An arginine on a loop of the target, a STAS/SEC14 domain-containing protein from Acidobacteriota, marks a site where basic side chains border a hydrophobic helical surface. The binder is a 93-residue minibinder that meets this site mainly through its first two helices. None of these binders has been made or assayed, and all structures and binding effects are computed.

Target sequence: MDRVRFITHQGKRILLVDLTNCSAKDVMKVMAEVQRIVTAQPRESTLTLGDLTGAQFSRDVITRMKEVAVSDRPYVKRSAIVGAEGLPKVFYEALRTFSRREFPRFKTREEALDWLVKEEA

Starting binder sequence: SLVIMLFTEIFEYLLKYFKTVDKEVPGKGKEFDSIALKAFDTLMNIENKTSQQLKEEIEQLIEEVDDLTEELSEEAIEIKEKVLELIEEAMNQ

Structure prediction before any mutation:
């Protein structure tokens, strides 16, 4: 699926999750593919970038995103998102709280990619 | 509607309360997950509930989170008090 693929930024692999302009039905399909790919990776290894620009969010979509965020947690090192203007604050906070994950929001893919590849102390 | 708008704001603070307590009370992850799932279900059905139902469900969720610890930090208490204040304001509409 072209929407879920590894890209390389500054020598590091990042899983691009391209939700741009997805209908709710398409988001469901993309989330299933994200779960399949991420849970096949080594633990605490995967950098992810989600682009939510123009994506449609329904109750079912938010529930599925929460389920995938929870199941993927042991495999993800860091996650960033862009294009989150269409995701209401309450749902953004629910995803963070329920998954116990952070999803820093950035204005551009480049900013998010730069942040994702930084090494911590 | 006014009810949905007011209780959506209340939920934003409720989720902050949950996150704050979850960070402060390690070792209660399963209990927290159960409470958070109930909160998520209430939020997803907000448009189908009355103000009284939402008040009762949110107050029950707060009680369940409170039961995870003997003492809350000042930060957690402030957020909880804000949630309760907003509920009272919403019920007086």
């Amino acid at each position: 699926m072209d929407r879920v693929r590894f890209i390389t930024h500054q020598g590091k692999r990042i899983l691009l999750v391209d939700l741009t302009n997805c209908s709710a039905k398409d988001v469901m399909k993309v989330m299933a593919e994200v779960q399949r790919i991420v849970t096949a990776q080594p633990r605490e290894s995967t950098l992810t970038l989600g682009d939510l620009t123009g994506a449609q969010f329904s109750r079912d979509v938010i529930t599925r995103m929460k389920e995938v965020a929870v199941s993927d947690r042991p495999y993800v090192k860091r996650s960033a998102i862009v294009g989150a203007e269409g995701l209401p604050k309450v749902f953004y906070e629910a995803l963070r709280t329920f998954s116990r994950r952070e999803f820093p929001r950035f204005k551009t893919r480049e900013e998010a990619l730069d942040w994702l590849v930084k090494e911590e102390a | 509607s006014l009810v949905i708008m007011l209780f959506t704001e209340i939920f934003e603070y409720l989720l902050k309360y949950f996150k704050t307590v979850d960070k402060e009370v390690p070792g209660k992850g399963k209990e927290f997950d159960s409470i958070a799932l109930k909160a998520f279900d209430t939020l997803m059905n907000i448009e189908n509930k009355t103000s009284q139902q939402l008040k009762e469900e949110i107050e029950q969720l707060i009680e369940e989170v409170d039961d995870l610890t003997e003492e809350l930090s000042e930060e957690a208490i402030e957020i909880k008090e804000k949630v309760l204040e907003l509920i009272e304001e919403a019920m007086n509409q």

Each design carries one replacement and is compared with the parent, the best binder up to that point.

The first design carries G29E in binder helix 2, where the glycine makes a backbone hydrogen bond to the loop arginine, target R100. Predicted binding is preserved, and the parent stays as it is. E29 keeps the bond and adds packing against R100, with no clear net benefit in this background.

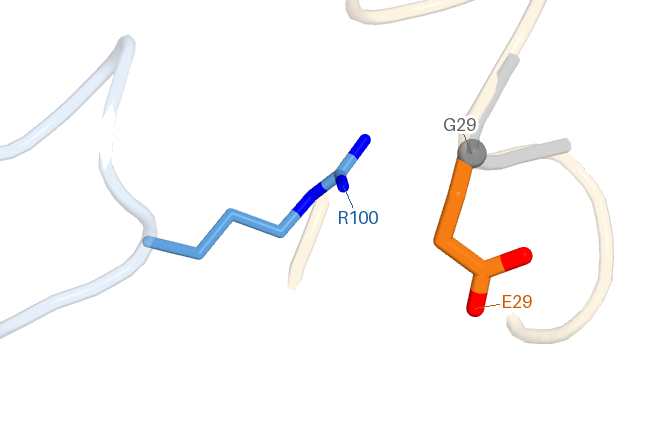
G29E beside target R100, with the old residue in gray, the new one in orange and the target in blue. These views use one predicted model apiece and draw its polar contacts as dashes; a bond that most other predictions lack is treated as absent in the text.

F40V shrinks a helix 2 side chain that contacts target I62, T63, K66, A94 and F98. Taken on its own, it appears to disfavor binding strongly in the model. The binder can no longer be placed reliably, probably because valine cannot span the surface that the ring covers.

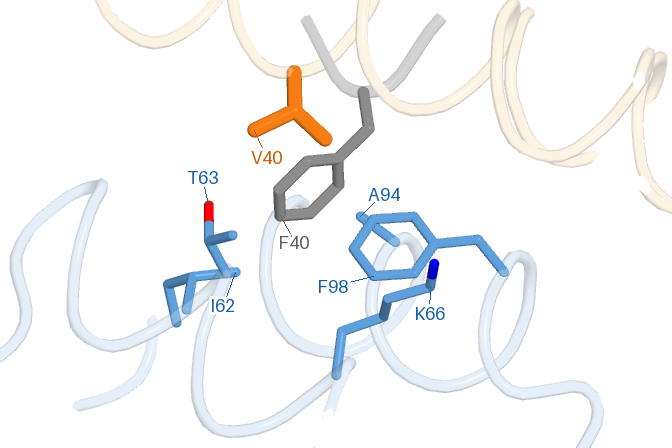
F40V with target I62, T63, K66, A94 and F98.

E12D shortens a helix 1 glutamate that rests against target V90. Its predicted effect is to reduce binding. No dependable bound arrangement emerges, but since the charge is unchanged, lost reach is the likely cause.

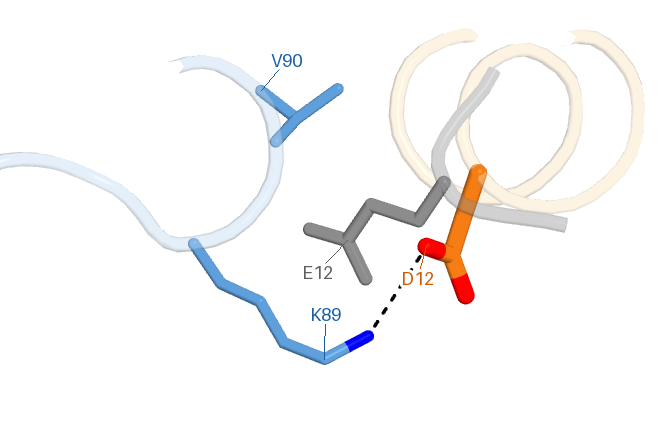
E12D with target K89 and V90.

E47Y replaces a binder loop residue that forms a salt bridge with target R59. Binding is expected to stay about the same, and the parent is retained. The tyrosine finds no lasting partner, while binder A39 gains contact with target F98, which may offset the lost bridge.

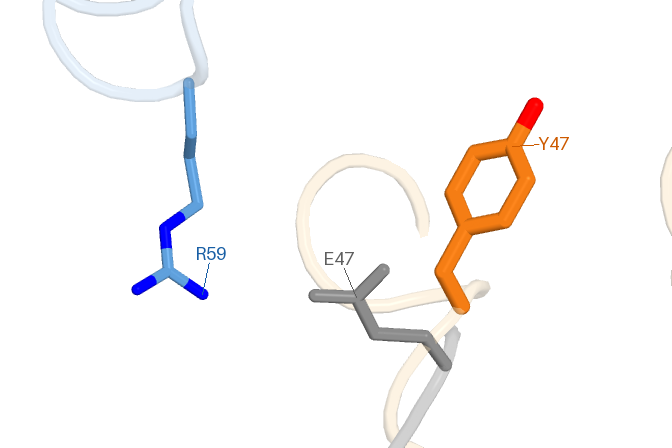
E47Y with target R59.

L15K puts a charge in helix 1 where leucine lies against target E93, A94 and T97. By itself, this replacement is predicted to weaken binding sharply. The complex is not modelled with confidence, plausibly because partly burying a lysine costs more than pairing with E93 could repay.

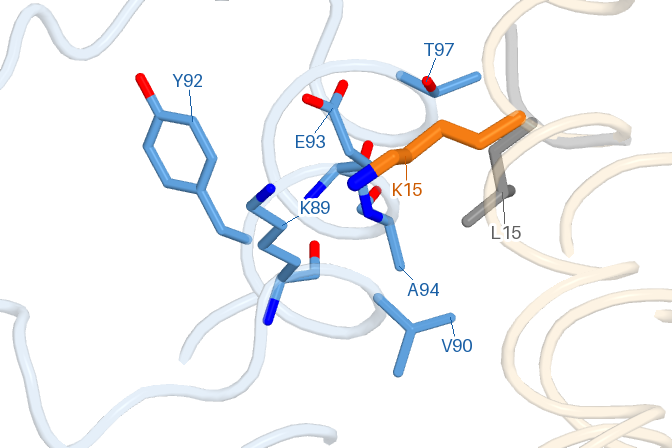
L15K laid onto the parent's pose, with target K89, V90, Y92, E93, A94 and T97.

F11L alters a helix 1 residue that only grazes target V90. The computed result is weaker binding, and the binder's placement becomes uncertain. So slight a contact does not explain the loss; the ring may instead support the binder's own fold.

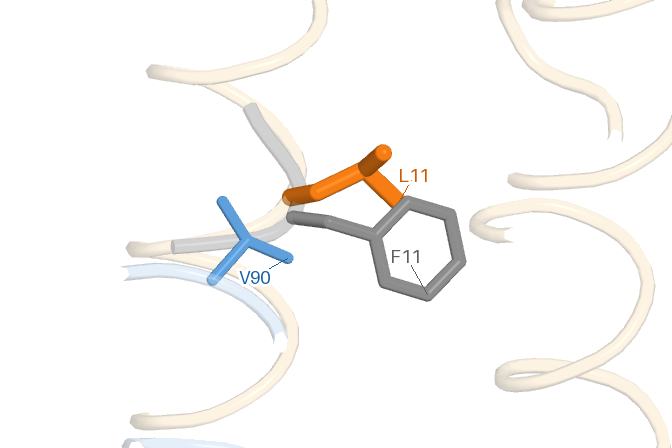
F11L with target V90.

D22W exchanges a helix 1 aspartate, salt-bridged to target R100, for a large aromatic residue. Modelled binding is impaired. The tryptophan lies against R100, but this contact seems a poor substitute for the charge pair.

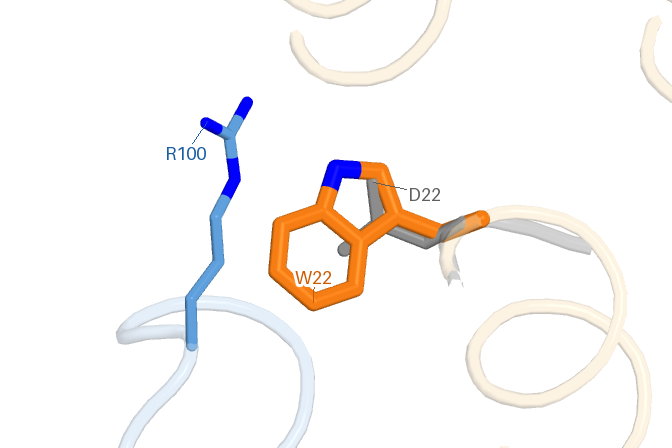
D22W with target R100.

F11S places a small polar residue in helix 1 where phenylalanine skims target V90. In isolation, it is predicted to disfavor binding. As with leucine, no reliable complex results, which fits a structural role for the ring without establishing one.

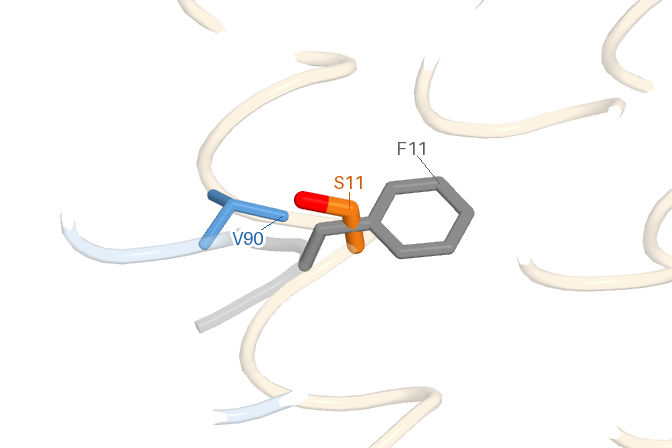
F11S with target V90.

L43K replaces a helix 2 leucine seated against target V90 and F91. Its effect is a large drop in predicted binding. The model finds no convincing way to seat the binder, probably because these nonpolar neighbors cannot compensate a charged amine for the water it loses.

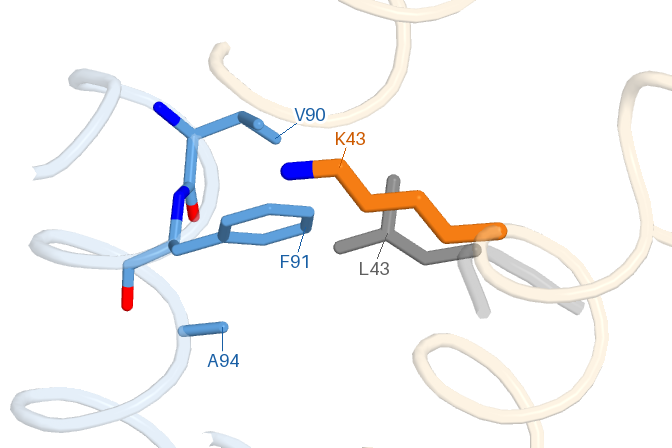
L43K laid onto the parent's pose, with target V90, F91 and A94.

L37E introduces an acid in helix 2 where leucine scarcely reaches target K66. Predicted binding is improved, and this design becomes the parent. E37 forms a salt bridge with K66, while binder L15 gains a backbone hydrogen bond to target T97. The benefit likely comes from turning a marginal nonpolar contact into a charge pair.

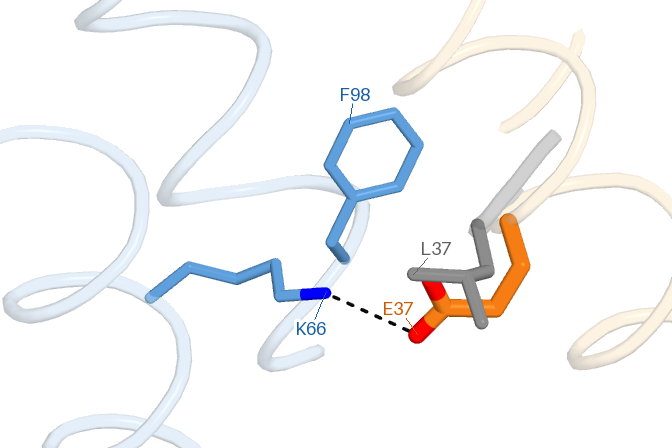
L37E with target K66 and F98.

D22G removes the helix 1 side chain that both rests on target R100 and pairs with its charge. On its own, it appears to disfavor binding in the model. Glycine holds no stable contact, and the bridge from binder E47 to target R59 also disappears. Together with D22W, this suggests that the carboxylate is what matters here.

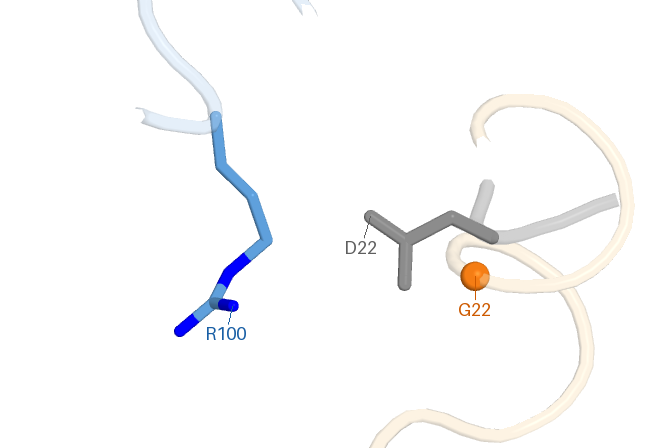
D22G with target R100.

L43H sets a polar ring in place of the helix 2 leucine that contacts target V90 and F91. What it does is reduce predicted binding. The binder shifts: H43 now meets target E93, A94 and F98, and binder T8 and E12 leave target V90. Like lysine, histidine seems ill suited to the original nonpolar patch.

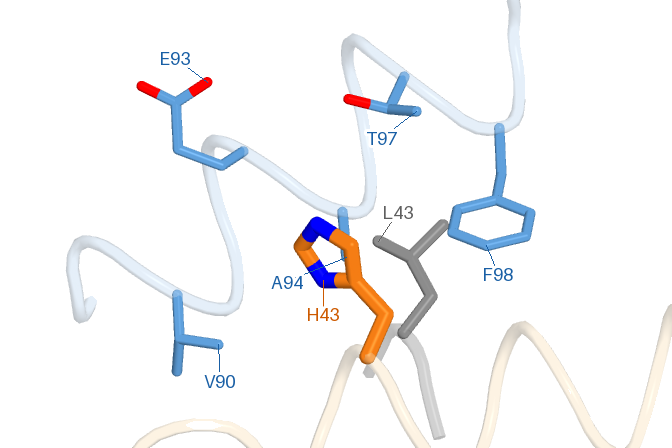
L43H with the parent laid onto the new pose, showing target V90, E93, A94, T97 and F98.

G29E is next made in the parent carrying L37E, where the glycine still has its backbone hydrogen bond to target R100. Computed binding is improved, and the replacement is carried forward. E29 again keeps the bond and lies along R100, while binder K16 and K19 gain contacts with target E93 and T97, respectively. The local contacts match those of the earlier, neutral G29E design, so they do not explain why the background matters.

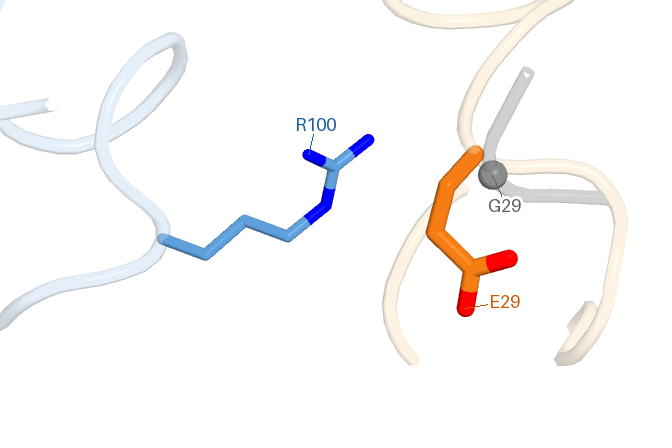
G29E in the L37E background, with target R100.

E12D, made in this new parent, shortens a glutamate that now contacts both target K89 and V90. Taken alone, it is expected to disfavor binding. Aspartate only brushes the two residues, and binder K16 loses target E93, again pointing to a need for length.

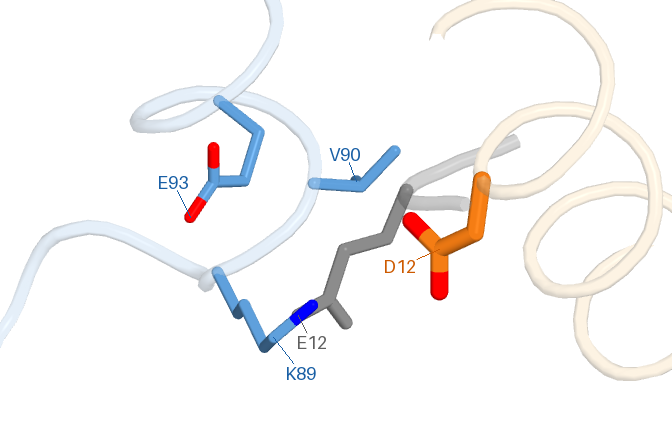
E12D with target K89, V90 and E93.

E29W puts a bulky ring in helix 2 where glutamate has both packing and a backbone hydrogen bond with target R100. It cuts predicted binding severely. Tryptophan hardly meets R100 and the bond is gone. Since glycine and glutamate both allow that bond, the ring probably obstructs a close approach to the loop.

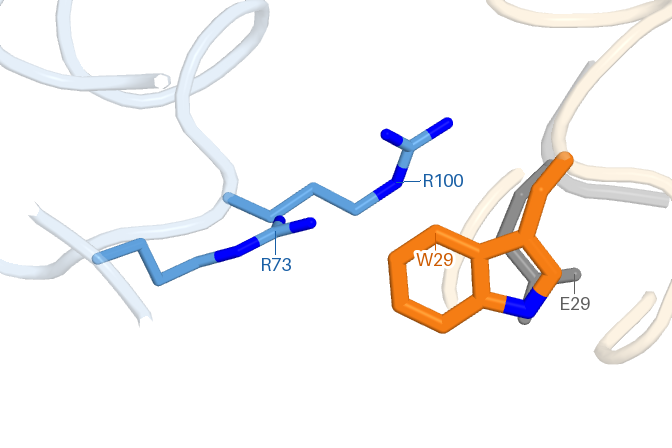
E29W with target R73 and R100.

E12S removes both length and charge from the helix 1 residue lying against target K89 and V90. Binding is impaired in the model. Serine keeps only a faint contact with V90. Aspartate also falls short despite its charge, so the shared defect appears to be reach.

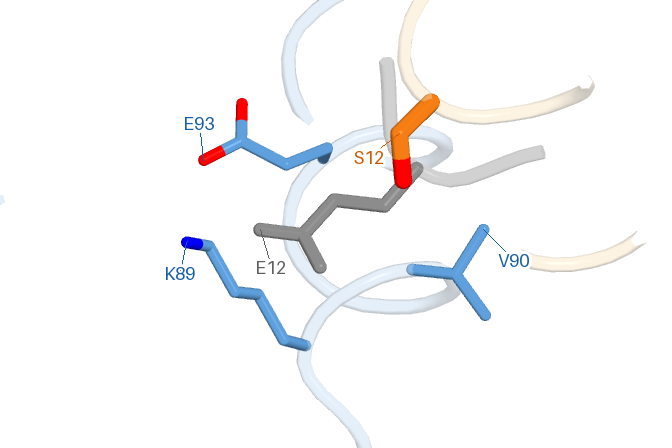
E12S with target K89, V90 and E93.

L15F enlarges the helix 1 leucine that contacts target E93 and A94 and makes a backbone hydrogen bond to T97. Taken on its own, it is predicted to favor binding strongly, and it is kept. F15 retains these interactions and adds packing against T97, while binder D33 gains a salt bridge to target R73. The larger nonpolar side chain probably covers this face of the target helix more fully, without the burial cost of lysine.

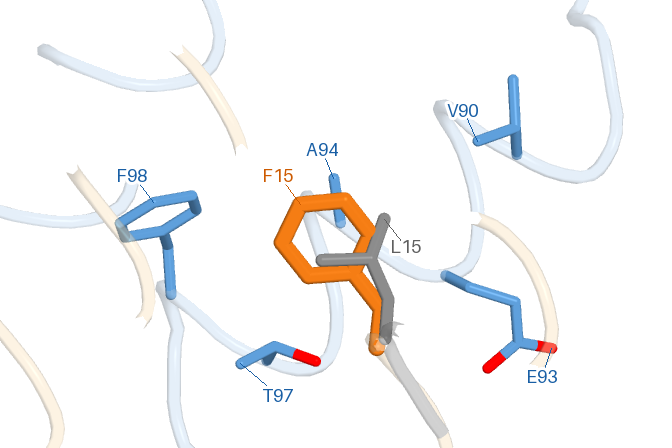
L15F with target V90, E93, A94, T97 and F98.

The best design overall combines L15F, G29E and L37E. Its predicted binding is far better than that of the starting binder, and its interface is modelled with confidence.

Final binder sequence: SLVIMLFTEIFEYLFKYFKTVDKEVPGKEKEFDSIAEKAFDTLMNIENKTSQQLKEEIEQLIEEVDDLTEELSEEAIEIKEKVLELIEEAMNQ

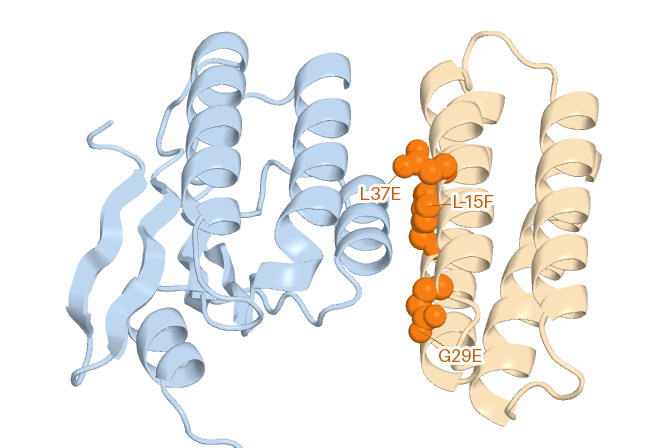
The final complex, with the target in pale blue, the binder in pale orange and the side chains changed by L15F, G29E and L37E as orange spheres.

Against this target, the predictions favor a nonpolar center carried by three binder positions. Phenylalanine at 15 covers target E93, A94 and T97, phenylalanine at 40 spans target I62, T63, K66 and F98, and leucine at 43 sits on target V90 and F91. Nearby, binder position 12 does best with the reach of glutamate, and position 11 with phenylalanine, although the latter makes little direct contact.

Around that center, the predictions favor acidic binder residues facing the target's basic ones: D22 and E29 at R100, and E37 at K66. The gain from E29 appears only with E37 present, and the bridge from binder E47 to target R59 seems dispensable. The changes to avoid are lysine at binder position 15, lysine or histidine at 43, smaller side chains at 11, 12 or 40, loss of the acid at 22, and a bulky ring at 29.